Side-chain changes in a minibinder directed at propanediol dehydratase

The target was propanediol dehydratase from Syntrophomonadaceae, possibly a single domain of it, with the sequence: MRDLTAKETLSIVVCHEDGESARQLAEYASRGIEEEHMPVLLLPVATGNSIELARLACETSLLAVGVGIDQQGSISLTHFQMPADKPVLHAPSGSDTRKARLMGGNAARLYKRIPFIFE

The starting design, a helical minibinder of 77 residues, was: QALSLFLSEEQQEQAVNYLEFLIYAYKDDPELPDKFADKYILEVAAELKDSGLEEDADEVIDSLKKAFKKLLKEHSQ

In silico complex, binder last:
């Protein structure tokens, strides 16, 4: 992971594994965050499941909110105040771009402490 | 459960997980139970009502209050 500036980390962080599918889901999650008017930082990470990546993301984020996306298409959302193994939201493997965009919107809503968009 | 009558399994999980996050975020607030029941449960119910569950709002509110009380009990140990 390259050195990050404080300005870059003043964002909701989306960590994703390598691969076209995980990168595409991360791009859609980022669009969901931006649609809720929040800054986002995308970080590619070599390995990790979505829960581990969401934890890394929320620990990197000065906004304390992280999204993790793995090669299996699982997506997790968490906050620094949650236990490390207990994400706030977890979508199992095989998520599509619609779920990723919704998860991004809900990441922004988590920061704002307003209700999620409920599917 | 009462939530299962009016919500999909995913909606139920998301609503409960949101309320549980608020417990972690506000755990040192001595007014947490009263503020939670009045503010965030009503906001969750309002969001659900906007998605077309208007006739079920009171049942959802009651069920969310019961779920919240159970979560508080689990976290008070």
């Amino acid at each position: 992971m390259r050195d990050l500036t404080a300005k870059e980390t003043l964002s909701i962080v989306v960590c994703h594994e390598d691969g076209e599918s995980a990168r595409q889901l991360a791009e859609y999650a980022s669009r969901g965050i931006e649609e809720e008017h929040m800054p986002v930082l995308l970080l590619p990470v070599a390995t990790g499941n979505s829960i581990e990546l969401a934890r890394l993301a929320c620990e990197t984020s000065l906004l304390a909110v992280g999204v993790g996306i793995d090669q299996q298409g699982s997506i997790s959302l968490t906050h620094f105040q949650m236990p490390a193994d207990k994400p706030v939201l977890h979508a199992p493997s095989g998520s599509d771009t619609r779920k990723a965009r919704l998860m991004g919107g809900n990441a922004a809503r988590l920061y704002k402490r307003i209700p999620f968009i409920f599917e | 459960q009462a939530l299962s009558l009016f919500l999909s399994e995913e909606q139920q999980e998301q609503a409960v997980n949101y309320l549980e996050f608020l417990i972690y975020a506000y755990k040192d607030d001595p007014e947490l139970p009263d503020k939670f029941a009045d503010k965030y449960i009503l906001e969750v119910a309002a969001e659900l009502k906007d998605s077309g569950l208007e006739e079920d709002a009171d049942e959802v509110i009651d069920s969310l209050k019961k779920a919240f009380k159970k979560l508080l009990k689990e976290h008070s140990q």

The site comprised the target's strand residues H79, V88 and L89, helical residues K99, R109 and L110, and loops around M82 and from R113 to E119. The binder met it with its first two helices. All structures and outcomes were computed, so statements about binding reflect predicted interface quality, untested by experiment. Each candidate was made from, and compared with, the best design so far, called the working design. Changes always refer to binder residues.

1. The first candidate was Q11->E/E59->L. Q11, in helix 1, lay against target F118 and E119, while E59, in helix 3, had no lasting contact. Modelled with the target, the variant was seemingly a weaker binder. It found no reliable pose, and neither change could be blamed separately.

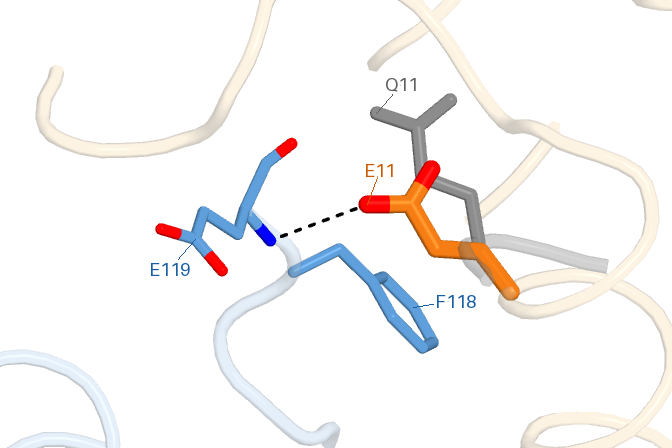
Q11->E beside target F118 and E119, with the old side chain gray, the new one orange and target residues blue. Dashes in these pictures mark polar contacts in a single prediction; only those that persist from model to model count as bonds in the text.

2. Q11->E was next paired with A25->K. A25, in helix 1, only grazed target Q81 and R113. The predicted verdict was severe impairment. The complex was poorly defined, perhaps because a long, positive lysine was ill suited to a position near R113.

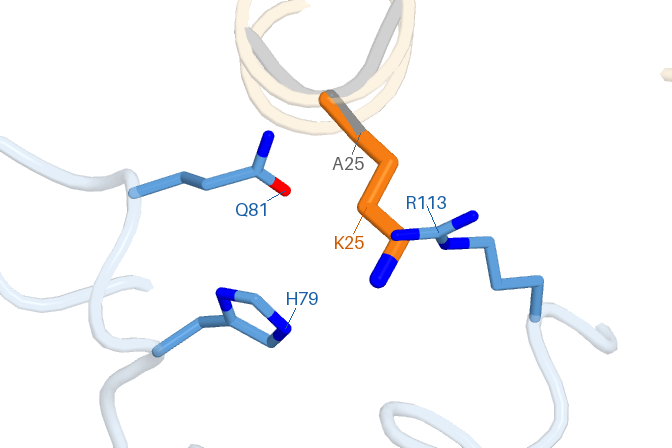
A25->K with target H79, Q81 and R113.

3. Q11->Y/E43->Y replaced the glutamine beside target F118 and E119 and a helix 2 glutamate resting on target P115. The pair pushed predicted binding sharply downward. No dependable pose emerged, and either ring may have been too bulky.

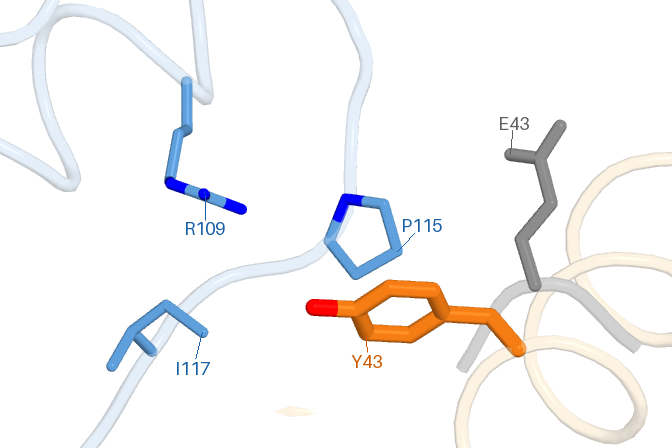
E43->Y with target R109, P115 and I117.

4. Q14->E altered a helix 1 residue that touched target L89 and F118 and hydrogen-bonded to the E119 backbone. The modelled variant appeared to bind more weakly. Its placement was uncertain. Glutamate lacks the amide hydrogen-bond donor of glutamine, which may have mattered in this setting.

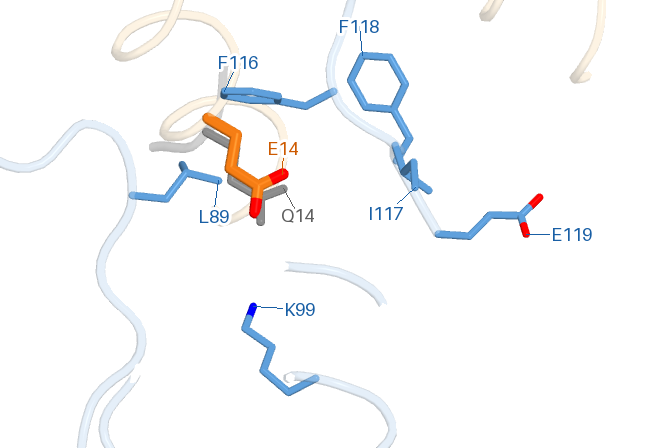
Q14->E with target L89, K99, F118 and E119.

5. E20->K/F21->M changed neighbours in helix 1. E20 formed a salt bridge with target K86, and F21 nestled among target H79, M82, V88, L110 and R113. The computed result was a large impairment. The binder had no settled pose, plausibly because the changes both reversed a favourable charge and removed a well-surrounded ring.

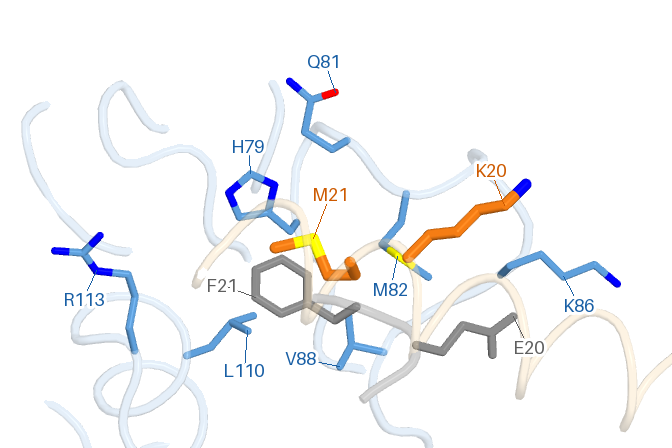
E20->K/F21->M with target H79, M82, K86, V88, L110 and R113.

6. E20->F changed only the partner of target K86. It drove predicted binding steeply down, leaving no credible pose. Since F21 was intact, the result suggested that the acidic side chain was important in its own right.

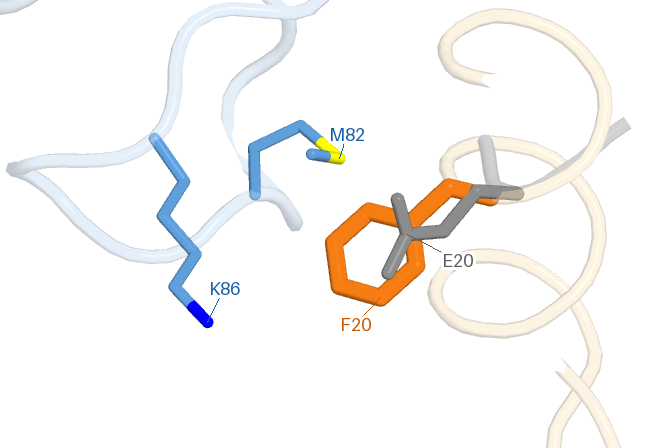
E20->F with target M82 and K86.

7. A15->M lengthened a helix 1 side chain that touched target F118. In the modelled complex the variant was seemingly a stronger binder, and it became the working design. M15 still met F118, whereas binder V44 no longer did. The flexible, nonpolar methionine probably covered the ring more fully than alanine had.

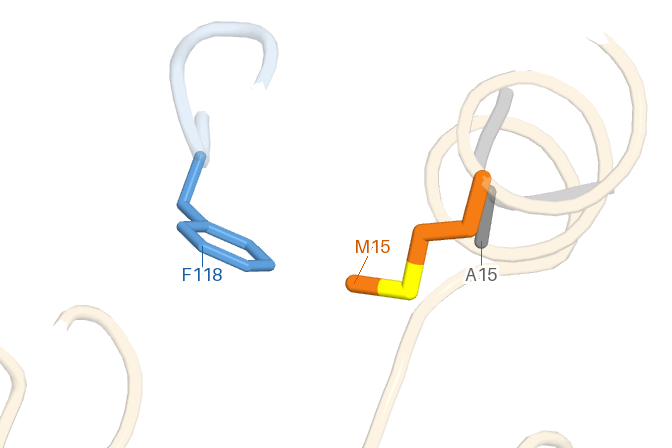
A15->M with target F118.

8. The next candidate was Q11->E/K39->R. Q11 now only brushed target F118 and E119, and K39, in helix 2, had no persistent partner. The verdict for predicted binding was impairment. The pose was unreliable, and the earlier contacts offered no clear explanation.

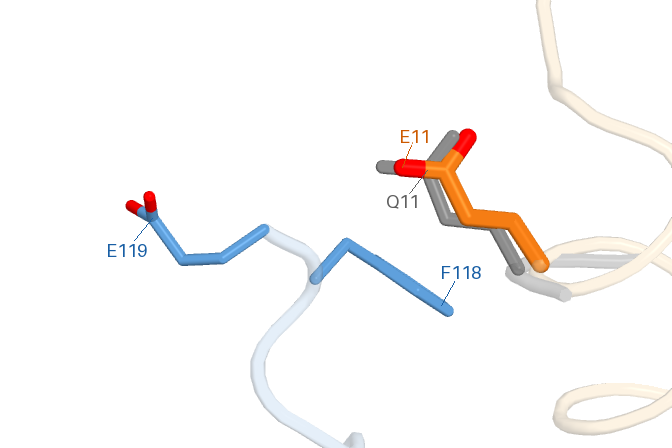
Q11->E with target F118 and E119.

9. Q14->E was tried in the M15 background, where Q14 touched only target L89. The change moved predicted binding downward, with no convincing pose. As Q14 no longer bonded to the E119 backbone, loss of that bond could not be the general explanation.

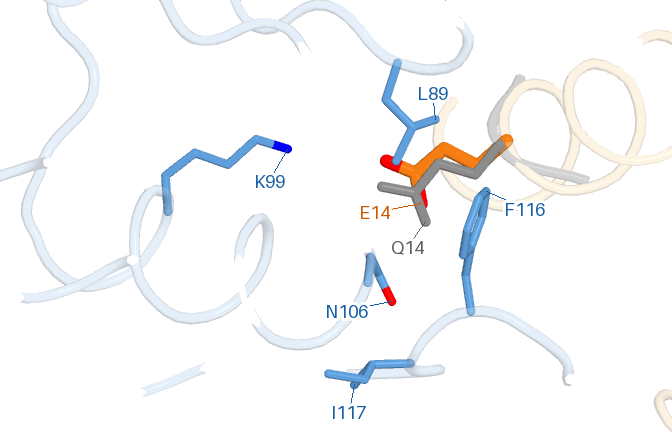
Q14->E with target L89, K99 and N106.

10. Y18->M/A25->K changed two helix 1 residues. Y18 lay against target L110, R113 and F116 and hydrogen-bonded to the R113 backbone, while the backbone of A25 bonded to target Q81. The modelled variant was seemingly a far weaker binder. It lacked a defined pose. Lysine at 25 had now accompanied two large losses, which cast suspicion on it without isolating it.

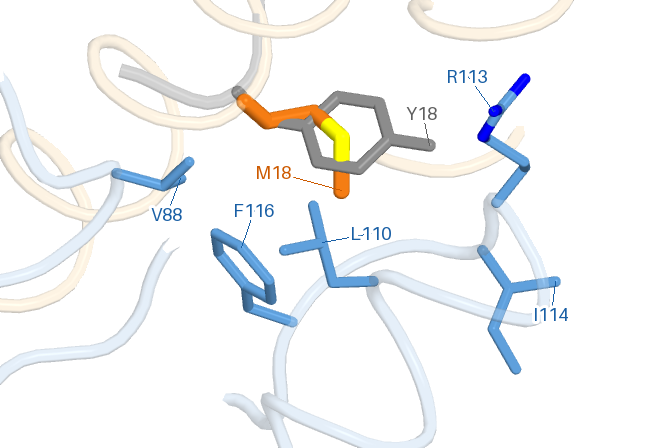
Y18->M with target L110, R113 and F116.

11. F21->L/H75->V replaced the ring lodged among target H79, M82, V88, L110 and R113, along with a helix 3 histidine that made no regular contact. The prediction was of severe impairment, and no trustworthy pose was found. Leucine, like methionine before it, probably could not reproduce the broad, flat surface of phenylalanine, although neither was tested alone.

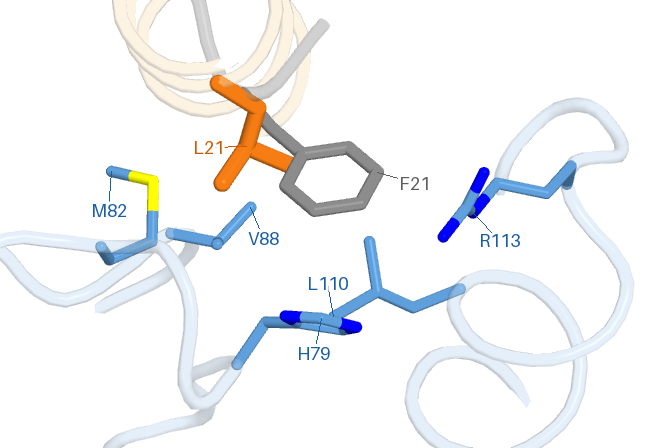
F21->L with target H79, M82, V88, L110 and R113.

12. Q14->E/Y18->M combined changes at the glutamine touching target L89 and the tyrosine against target L110, R113 and F116. Together they pushed predicted binding sharply upward, and both were carried forward. E14 and M18 kept those packing partners, though the tyrosine's hydrogen bond was gone. Binder L22 newly reached target R113 and binder Y40 reached target I114, while binder F21 left target V88. The slimmer methionine may have let the helices settle differently. Since Q14->E alone had lowered predicted binding, M18 made the difference in this background, but whether it needed E14 was unresolved.

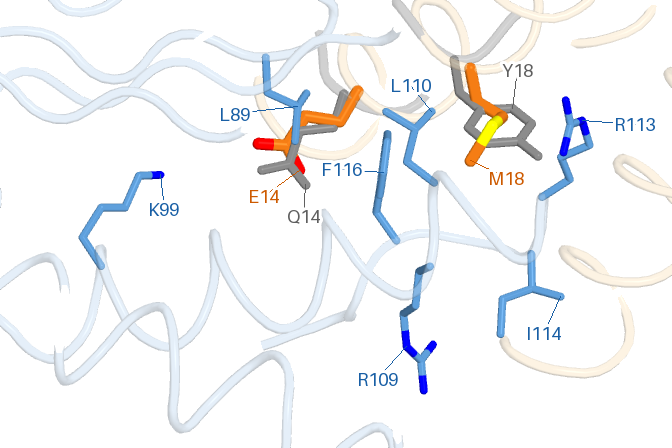
Q14->E/Y18->M with target L89, K99, L110, R113 and F116.

13. Q11->E/N17->A altered the glutamine skimming target F118 and E119 and a helix 1 asparagine that touched target V88 and hydrogen-bonded to its backbone. The modelled variant appeared to bind more strongly and became the working design. E11 lay against F118 and bonded to the E119 backbone, and A17 retained the V88 contact. Given the earlier losses involving E11, either the altered background suited it or the small, helix-favouring alanine supplied the gain.

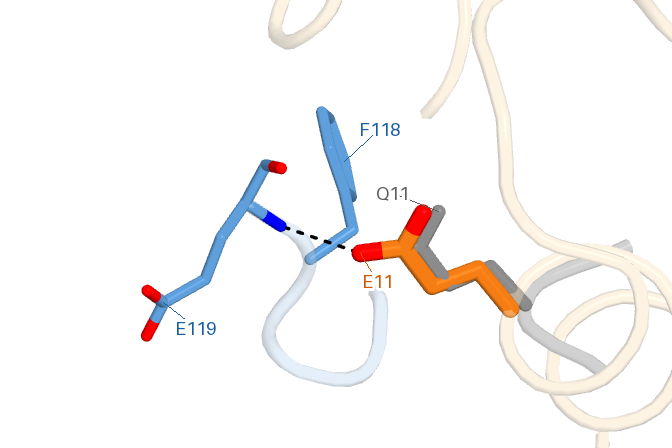
Q11->E with target F118 and E119.

14. A17->W/S51->F placed aromatic rings at the alanine against target V88 and at a helix 2 serine on the fringe of target F118. The computed verdict was a large impairment. The pose became uncertain, and crowding by either ring was a plausible cause.

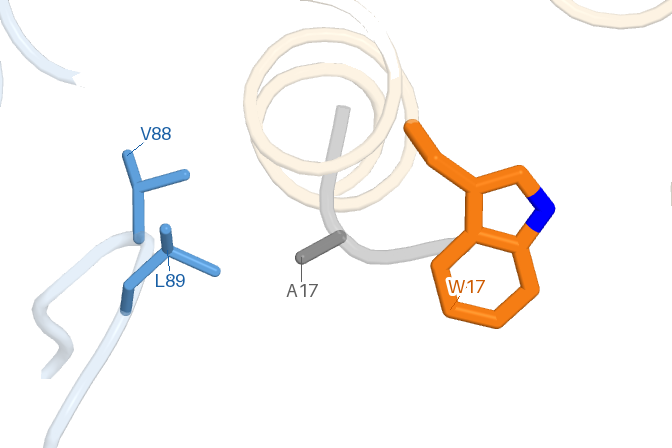
A17->W with target V88 and L89.

15. E11->M/A25->Y replaced the residues that hydrogen-bonded to the target's E119 backbone and Q81, respectively. The pair sent predicted binding far downward, without a reliable pose. Methionine could not preserve a polar side-chain bond, and tyrosine may have been too large where the binder's backbone approached Q81.

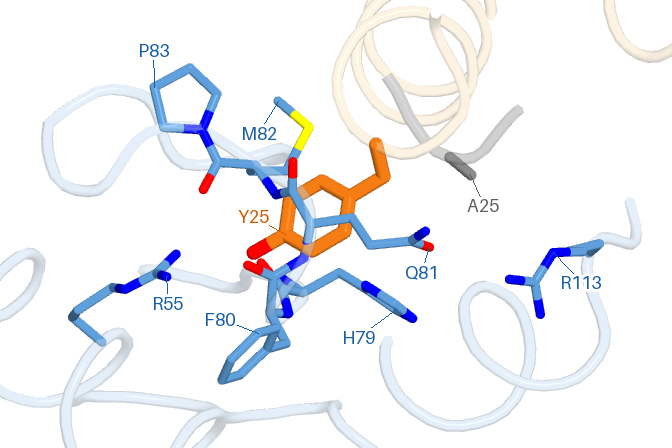
A25->Y with target H79, Q81, M82 and R113.

16. E11->L/A17->K changed the glutamate beside target F118 and E119 and the alanine on target V88. Modelled in complex, the variant was seemingly a much weaker binder. No firm placement resulted. Loss of the polar group at 11, or a long, charged chain against nonpolar V88, could have been responsible.

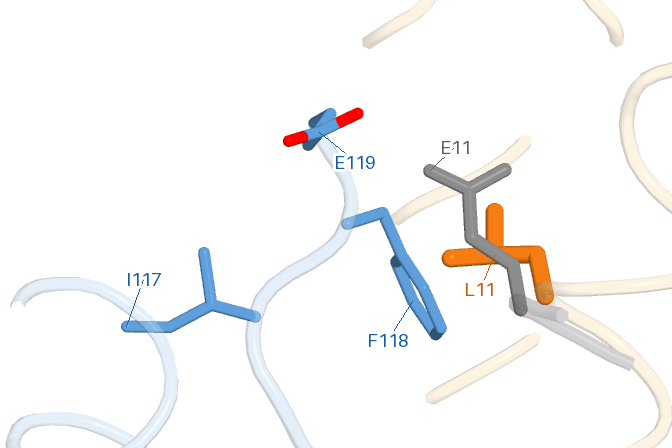
E11->L with target I117, F118 and E119.

17. F36->E/K39->R altered two helix 2 residues, neither in sustained contact with the target. The verdict for predicted binding was improvement, and both changes were kept. R39 hydrogen-bonded to the backbone of target R113, while E36 remained without a partner. Arginine's reach and multiple donors offered a likely reason, but it was never isolated and had accompanied a loss in candidate 8.

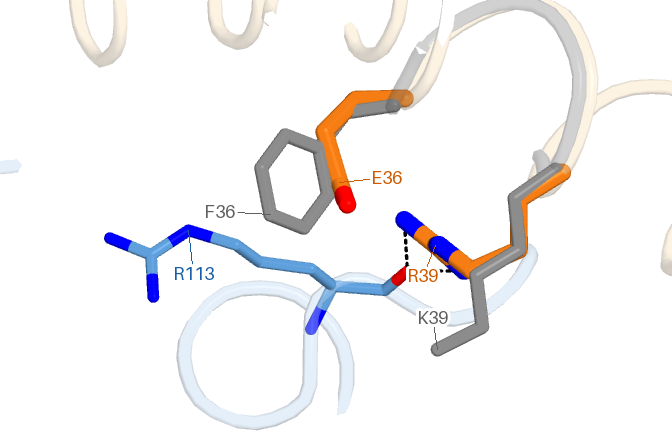
F36->E/K39->R with target R113.

This last candidate was the best overall. It carried Q11->E/Q14->E/A15->M/N17->A/Y18->M/F36->E/K39->R, had a confidently modelled interface and was predicted to bind far better than the starting design. Its sequence was: QALSLFLSEEEQEEMVAMLEFLIYAYKDDPELPDKEADRYILEVAAELKDSGLEEDADEVIDSLKKAFKKLLKEHSQ

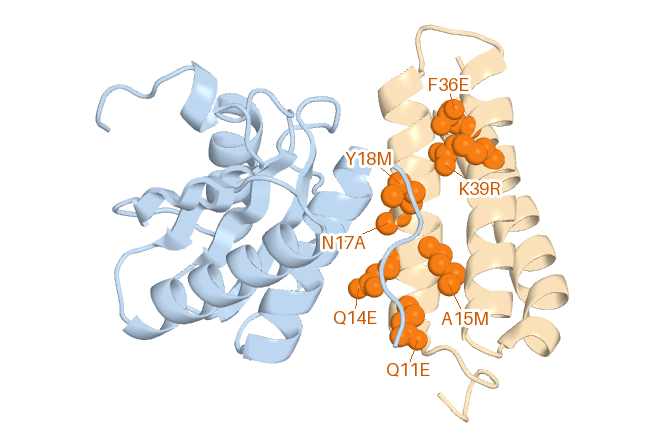
The final complex, with the target pale blue, the binder pale orange and side chains differing from the start as orange spheres.

The predictions favoured a largely nonpolar centre on binder helix 1. This meant phenylalanine at 21 against target H79, M82, L110 and R113, methionine at 18 against target L110, R113 and F116 (alongside E14), and methionine at 15 on target F118. Binder L7, L48 and L53 also surrounded F118, and Y40, E43 and V44 covered target P115, although most of these were never varied.

Around that centre, the models favoured acidic side chains facing the target's basic ones. Binder E20 paired with K86, E10 and E14 with K99, and E47 with R109, with the most direct evidence for E20. Binder E11 and R39 added hydrogen bonds to the target backbone at E119 and R113. The glutamates at 11 and 14 were favoured only in combination with other changes.

The predictions argued against removing the acid at 20 and, on the evidence of paired changes only, against replacing the ring at 21, enlarging the alanines at 17 and 25, or placing hydrophobic residues at 11. For this target they favoured close nonpolar packing, small residues where helix 1 passed V88 and Q81, and complementary charges at the rim.